Engineer: How does a nanobody grip a mostly helical site where greasy side chains lie among polar and charged ones? The target is a Bacteroidales dinitrogenase iron-molybdenum cofactor biosynthesis domain-containing protein.

Target: MIIAISIDKEDNLDQPVSENFGRSQWFCLYNTDTKIVRFIENIAGAAKQNAGIKTINFLLELNVDIVVSGRFGTIATVLLREKNIQIIIPQKTKILSEIINQLKNQKL

Starting binder: EVQLVESGGGLVQPGRSLTLSCAASGFTLSTYVSGWYRQAPGKQRELVAAIYKEFTEYADSVKGRFTISRDNAKNSIYLQMNSLRPEDTALYYCAAVHPSTSEEYWGQGTQVTVSS

Co-folded model of the target and the binder:
Amino acid sequence: MIIAISIDKEDNLDQPVSENFGRSQWFCLYNTDTKIVRFIENIAGAAKQNAGIKTINFLLELNVDIVVSGRFGTIATVLLREKNIQIIIPQKTKILSEIINQLKNQKL
Amino acid sequence: EVQLVESGGGLVQPGRSLTLSCAASGFTLSTYVSGWYRQAPGKQRELVAAIYKEFTEYADSVKGRFTISRDNAKNSIYLQMNSLRPEDTALYYCAAVHPSTSEEYWGQGTQVTVSS
């Protein structure tokens, strides 16, 4: 499975998960099969219009199965559910490194 | 020609109900993510409800009071608005956005006024 975690800074493991899924500047991608963590810029997040739709289409090209963000818009939620992409909104643990550690220990 | 035409707005007392309708022509509405937005004077436009296939979602401010539905045979969506409050007073717009291309269409709006 490929898990995309919305974040706003490249390469900072202490940052919180972004509160804006569609306009987050970066994603942290975690591949549960390979255990590889990588950072990718969300070029769709700067779109003038419909950033949420464009971000979803960007993540679909990356074969993302699960998205983690502090907040999802109404359109984004409807589309993610239709694409069978799981949505996770962290309630307690919001720091990227802590979320990655939970994912590595299979505590989704 | 592509059109979205809203109807059903009006003046109602608090606690009453209204049903808004939006008919699409020139395209198949069910292939778009469609929904209702509203804009009150001096405020930003906000998404109220969205529907795509069997999936629906609502703004927190209307959840439990408003219901979006679609009738594919009539190429239309509806917004059932129950337990209306003065803060629901706004111009209500129907909109559709293509899930792949982001192409979007908007209606002209229908006014809903909730007042004693």

Analyst: It has to cover hydrocarbon without stranding polar groups. All structures and binding effects here are predictions, not experimental findings. Numbering runs sequentially along each chain, without an antibody scheme.

Engineer: In CDR1, binder Val33 rests on target Ile75 and Leu79. What does p.Val33Ile do?

Analyst: Predicted binding is stronger, and the change is kept. Isoleucine holds both contacts and reaches target Ile53, so its extra carbon probably buries more hydrophobic surface.

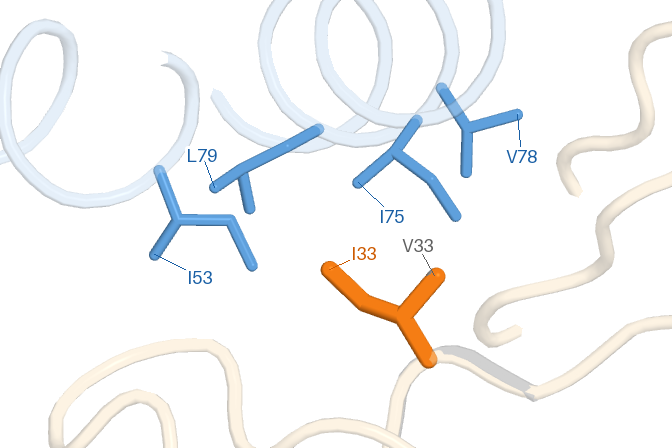
The p.Val33Ile change, old side chain gray and new orange, with target Ile53, Ile75, Val78 and Leu79 in blue. The close-ups each come from a single predicted structure, whose polar contacts are dashed; a bond that most other predictions lack is treated as absent in the text.

Engineer: Binder Phe55 lies against target Arg81 and Glu82, while binder Pro99 touches target Leu79 and makes a backbone hydrogen bond to Asn57. What about p.Phe55Lys/p.Pro99Gln?

Analyst: Against the best design so far, always our comparison, the modelled interaction gets weaker. Glutamine keeps proline's contacts, but lysine moves to target Thr74 and Val78 as the binder shifts. Losing the ring may matter, though neither change is isolated.

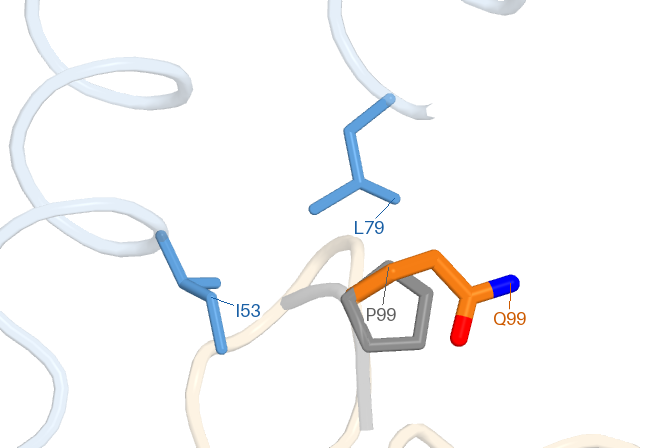
The p.Pro99Gln change with target Ile53 and Leu79.

Engineer: And p.Tyr52His/p.Tyr58Phe? Binder Tyr52 contacts target Leu79 and Glu82; binder Tyr58 grazes target Thr74.

Analyst: The pair is predicted to be neutral and is not kept. Histidine retains both contacts and adds target Val78, while phenylalanine stays peripheral. The new rings apparently do similar work.

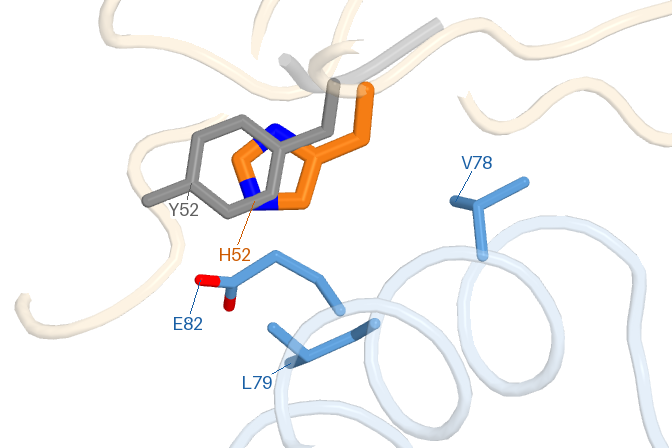
The p.Tyr52His change with target Val78, Leu79 and Glu82.

Engineer: Binder Glu57 touches target Thr74 and Thr77 and forms a salt bridge with Arg81. How does p.Glu57Asp/p.Tyr58Asp fare?

Analyst: Predicted binding is about the same, so neither is adopted. In a shifted pose, binder Asp57 hydrogen-bonds to target Thr74 and the Ile75 backbone, perhaps offsetting the lost bridge. Binder Asp58 finds no lasting partner.

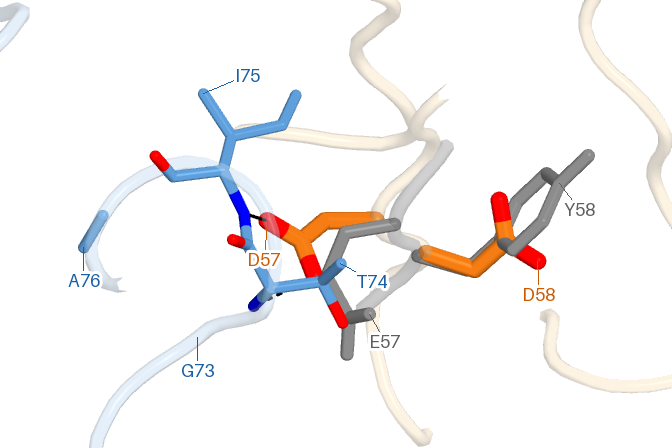
The p.Glu57Asp/p.Tyr58Asp changes near target Gly73 through Ala76, with the old binder overlaid on the new pose.

Engineer: What if p.Glu57Val/p.Pro99Phe replaces that bridging glutamate and the proline beside target Leu79?

Analyst: That is computed to be highly unfavorable. No reliable pose emerges, so contacts cannot explain it.

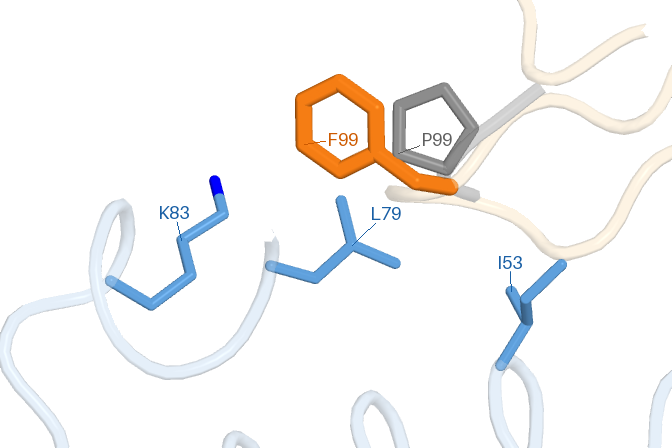
The p.Pro99Phe change with target Ile53, Leu79 and Lys83.

Engineer: Binder Lys53 pairs with target Glu82, as binder Glu57 does with target Arg81. What follows from p.Lys53Tyr/p.Glu57Thr?

Analyst: This design is predicted to bind more weakly. The binder moves, with tyrosine only brushing target Glu82 and threonine meeting Ile75. Losing both salt bridges is a plausible cause.

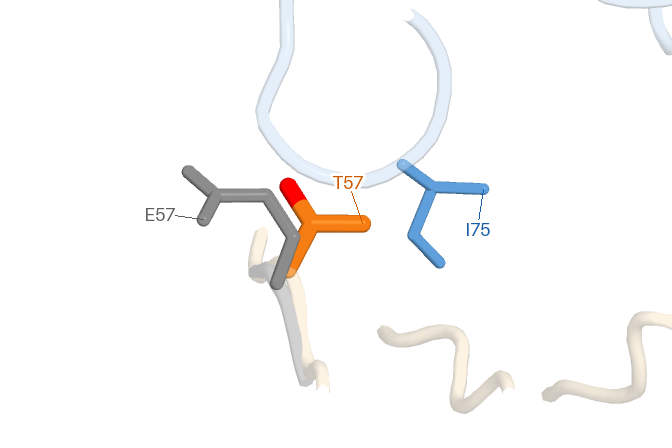
The p.Glu57Thr change near target Ile75, with the old binder overlaid on the new pose.

Engineer: In CDR3, binder Glu104 skims target Gln49 and Asn50. What about p.Glu104Gly?

Analyst: It is predicted to be deleterious. Glycine makes no stable contact, and the binder's framework Leu47 leaves target Thr74 and Ile75. Added loop flexibility may underlie that shift.

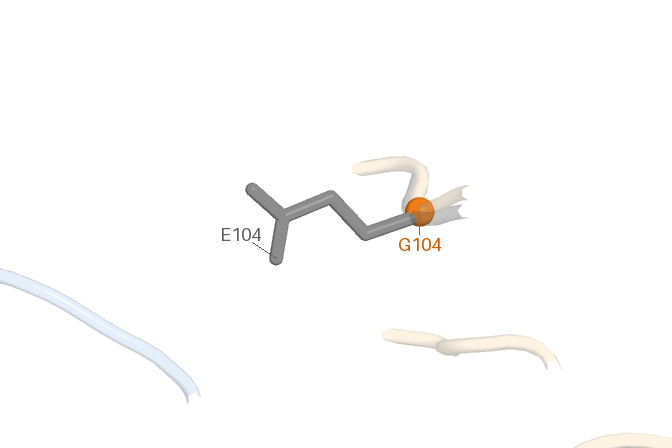
The p.Glu104Gly change, with no target residue near enough to draw.

Engineer: Binder Ala50 scarcely reaches target Thr74, Ile75 and Val78, and binder Ser102 has a backbone hydrogen bond to target Asn50. What does p.Ala50Ile/p.Ser102Thr do?

Analyst: The modelled interaction gets stronger, and both are carried forward. Isoleucine settles against all three residues, while threonine contacts target Asn50, Ile53 and Lys54. Binder Ser100 and Glu104 gain hydrogen bonds, although binder Ile33 loses target Ile53. Fuller packing probably helps, but the credit cannot be divided.

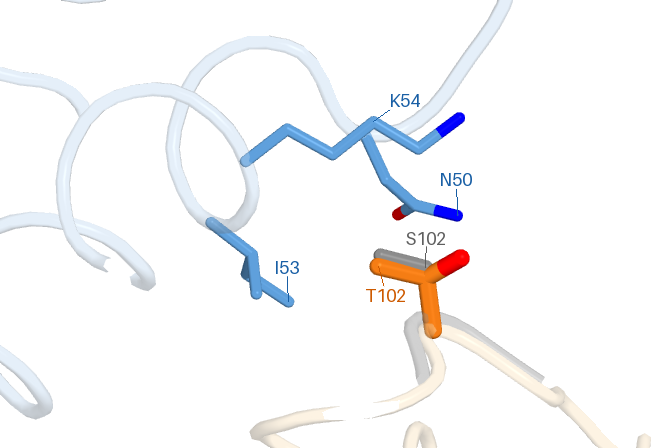
The p.Ser102Thr change with target Asn50, Ile53 and Lys54.

Engineer: And p.Lys53Gly/p.Glu103Lys? The lysine bridges to target Glu82, while binder Glu103 has no steady partner.

Analyst: Predicted binding is much weaker. Glycine hardly reaches target Glu82, and the new lysine engages nothing consistently. The missing bridge is the likelier cause.

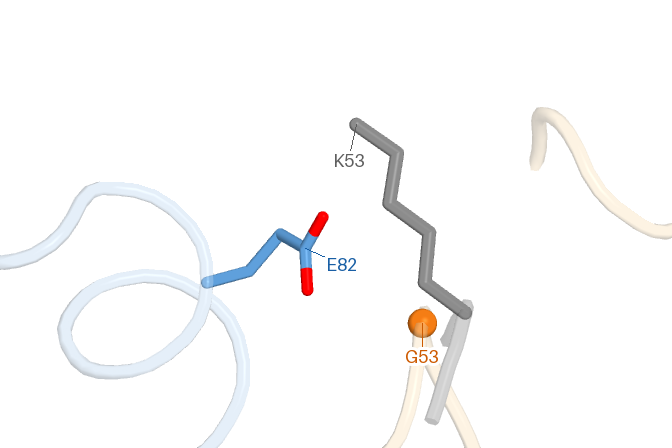
The p.Lys53Gly change with target Glu82.

Engineer: Binder Ile33 now touches target Ile75 and Leu79, and binder Glu57 has added target Val78 to its contacts. What about p.Ile33Val/p.Glu57Asp?

Analyst: The pair is predicted to be strongly deleterious. Valine contacts target Ile53 and Ile75, while aspartate loses the Arg81 bridge and merely grazes Thr74. The shorter side chains may fail to support the pose, which shifts.

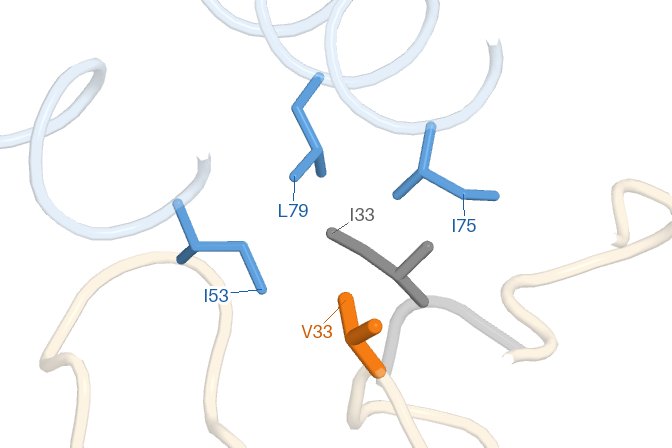
The p.Ile33Val change with target Ile53, Ile75 and Leu79.

Engineer: Binder Phe55 leans on target Arg81 and Glu82, and binder Thr56 makes a backbone hydrogen bond to that arginine. How does p.Phe55Thr/p.Thr56Leu fare?

Analyst: The modelled interaction gets far weaker. The new threonine hydrogen-bonds to target Glu82, leucine finds no partner, and binder Lys53 loses its salt bridge. The new bonds seem a poor exchange.

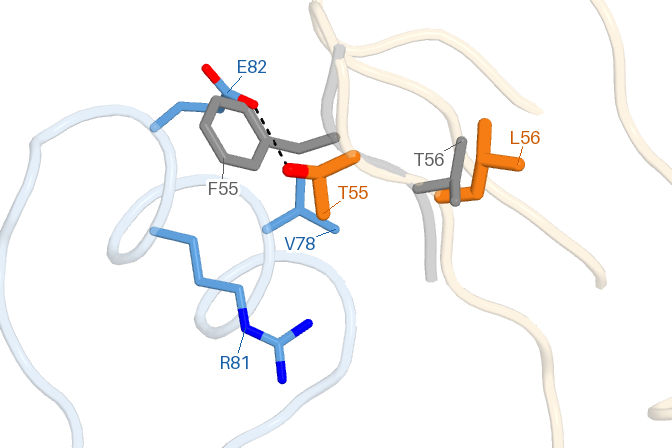
The p.Phe55Thr/p.Thr56Leu changes with target Val78, Arg81 and Glu82.

Engineer: What about p.Phe55Tyr, adding a hydroxyl to that same ring?

Analyst: It is computed to be unfavorable. Tyrosine lies on target Thr74 and Val78 in an altered pose. Like lysine and threonine here, it leaves target Arg81, suggesting that this spot prefers a nonpolar ring.

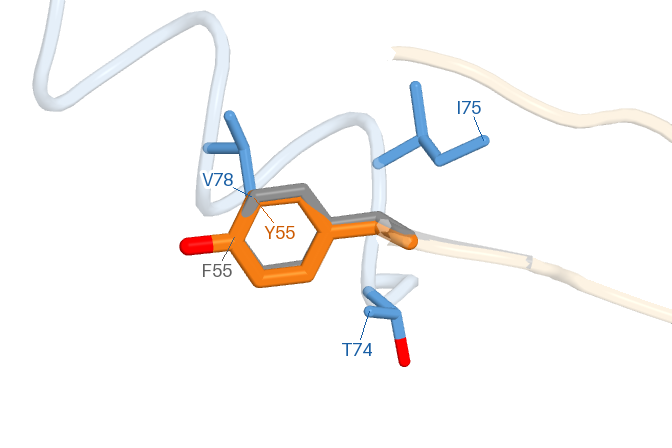
The p.Phe55Tyr change near target Thr74, Ile75 and Val78, with the old binder overlaid on the new pose.

Engineer: Binder Ile33 and Ile50 together cover target Thr74, Ile75, Val78 and Leu79. What does p.Ile33Phe/p.Ile50Glu do?

Analyst: The design is predicted to bind far more weakly. Without a trustworthy pose, crowding by the ring and burial of a charge remain guesses.

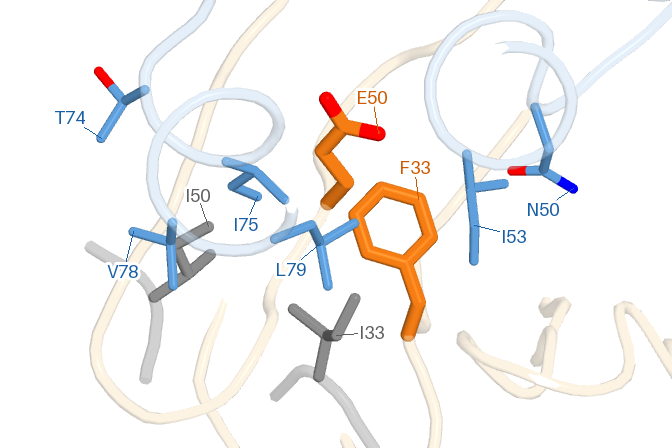
The p.Ile33Phe/p.Ile50Glu changes with target Asn50, Ile53, Thr74, Ile75, Val78 and Leu79.

Engineer: And p.Lys53Gly alone, at the lysine paired with target Glu82?

Analyst: Predicted binding is much weaker, and no dependable pose emerges. This change suffices by itself, perhaps through lost charge pairing or a looser CDR2 backbone.

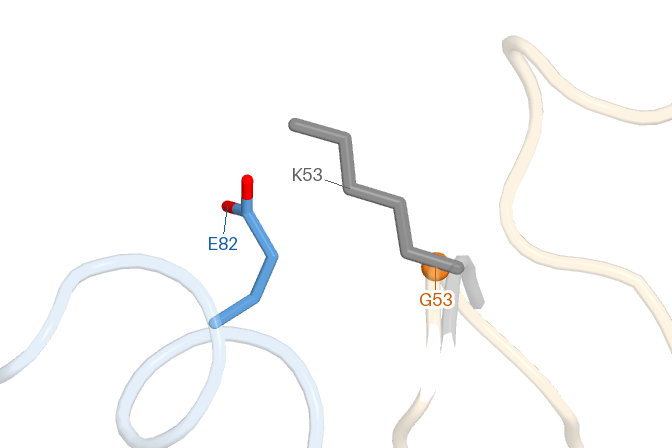
The p.Lys53Gly change near target Glu82, with the variant overlaid on the earlier pose.

Engineer: What about p.Glu57Asp alone, shortening the partner of target Arg81?

Analyst: It is computed to be highly unfavorable. Aspartate only skims target Gly73, Thr74 and Ile75 as the binder shifts. It lacks the hydrogen bonds it makes in the earlier neutral pair, which may explain the difference.

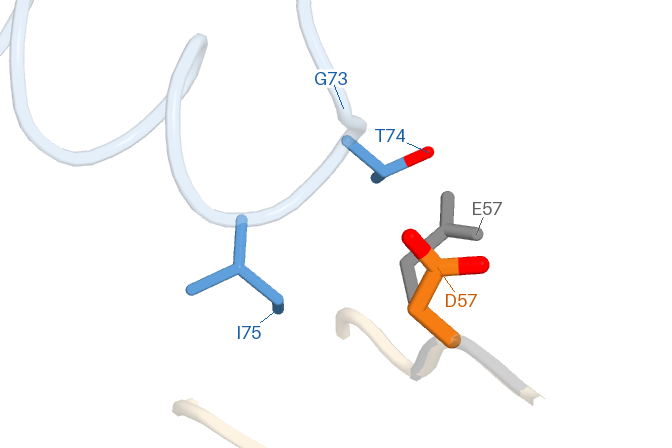
The p.Glu57Asp change near target Gly73, Thr74 and Ile75, with the old binder overlaid on the new pose.

Engineer: Binder Lys53 both touches and bridges to target Glu82; binder Glu104 now hydrogen-bonds to target Asn50. What follows from p.Lys53Arg/p.Glu104Ser?

Analyst: The modelled interaction gets much weaker. Arginine keeps the bridge without the packing, serine loses the hydrogen bond, and the binder moves. Preserving the positive charge is apparently insufficient in this pair.

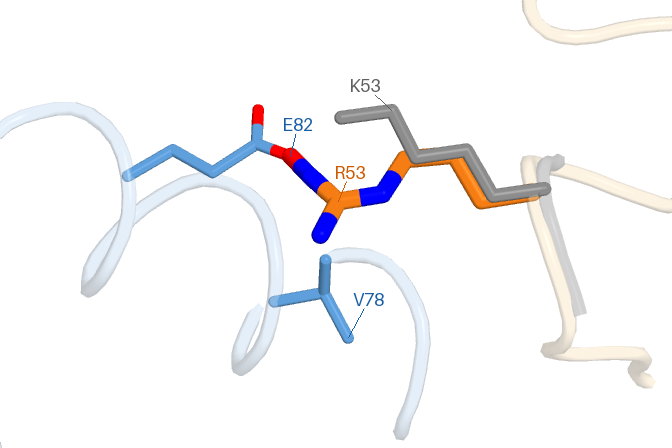
The p.Lys53Arg change near target Val78 and Glu82, with the old binder overlaid on the new pose.

Engineer: And p.Glu57Gly/p.Val97Ile? The glutamate contacts target Thr74, Thr77, Val78 and Arg81; the valine touches target Ile53.

Analyst: This design is predicted to bind more tightly and becomes the best design so far. Both new residues touch the target only lightly and the Arg81 bridge is gone, so contacts do not explain the gain.

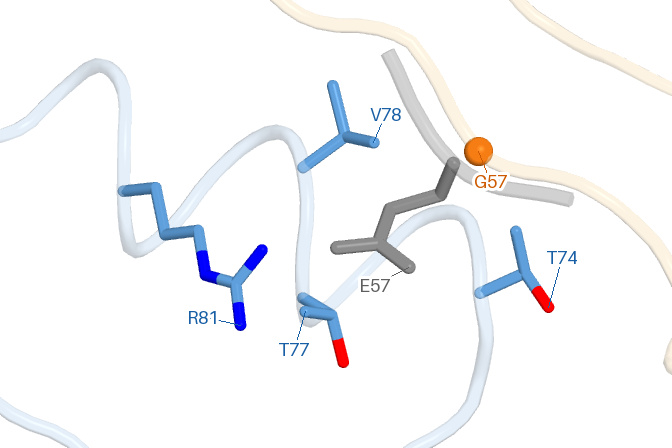
The p.Glu57Gly change with target Thr74, Thr77, Val78 and Arg81.

Engineer: Binder Ile97 brushes target Asn50, Ile53 and Ile75. What does p.Ile97Val do?

Analyst: It is predicted to be neutral, so isoleucine stays. Valine regains contact with target Ile53 to no clear effect. That points to binder Gly57 as the source of the preceding gain, possibly through backbone freedom unavailable to aspartate, valine or threonine.

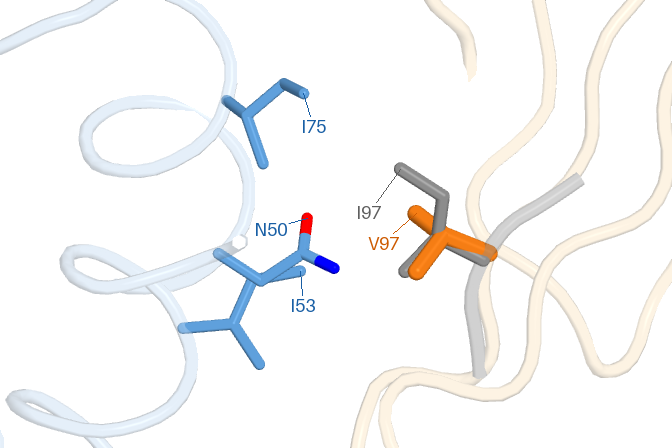
The p.Ile97Val change with target Asn50, Ile53 and Ile75.

Engineer: Which design is best overall?

Analyst: The one carrying p.Val33Ile/p.Ala50Ile/p.Glu57Gly/p.Val97Ile/p.Ser102Thr has a confidently modelled interface and far stronger predicted binding than the start.

Its sequence: EVQLVESGGGLVQPGRSLTLSCAASGFTLSTYISGWYRQAPGKQRELVAIIYKEFTGYADSVKGRFTISRDNAKNSIYLQMNSLRPEDTALYYCAAIHPSTTEEYWGQGTQVTVSS

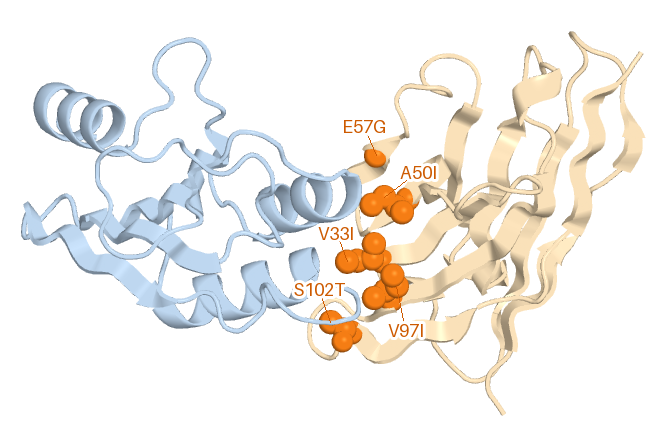
The final complex, target pale blue and binder pale orange, with side chains that differ from the start as orange spheres.

Engineer: What does this target want from a binder?

Analyst: The predictions favor branched hydrocarbon at binder Ile33, Leu47 and Ile50, covering target Ile53, Thr74, Ile75, Val78 and Leu79. Around target Arg81 and Glu82, they favor binder Lys53 and Phe55, with a ring at position 52. In CDR3, binder Pro99 and Ser100 make backbone hydrogen bonds to target Asn57, while binder Thr102 and Glu104 engage target Asn50. Binder position 97 accepts valine or isoleucine, and 57 does best with glycine, so not every salt bridge needs preserving.

They disfavor glycine at binder positions 53 and 104, tyrosine at 55, and aspartate alone at 57. Combining a bulky ring at 33 with a charge at 50 also looks worth avoiding. No design that lifts binder Leu47 off target Thr74 and Ile75 improves predicted binding, whatever contacts it gains.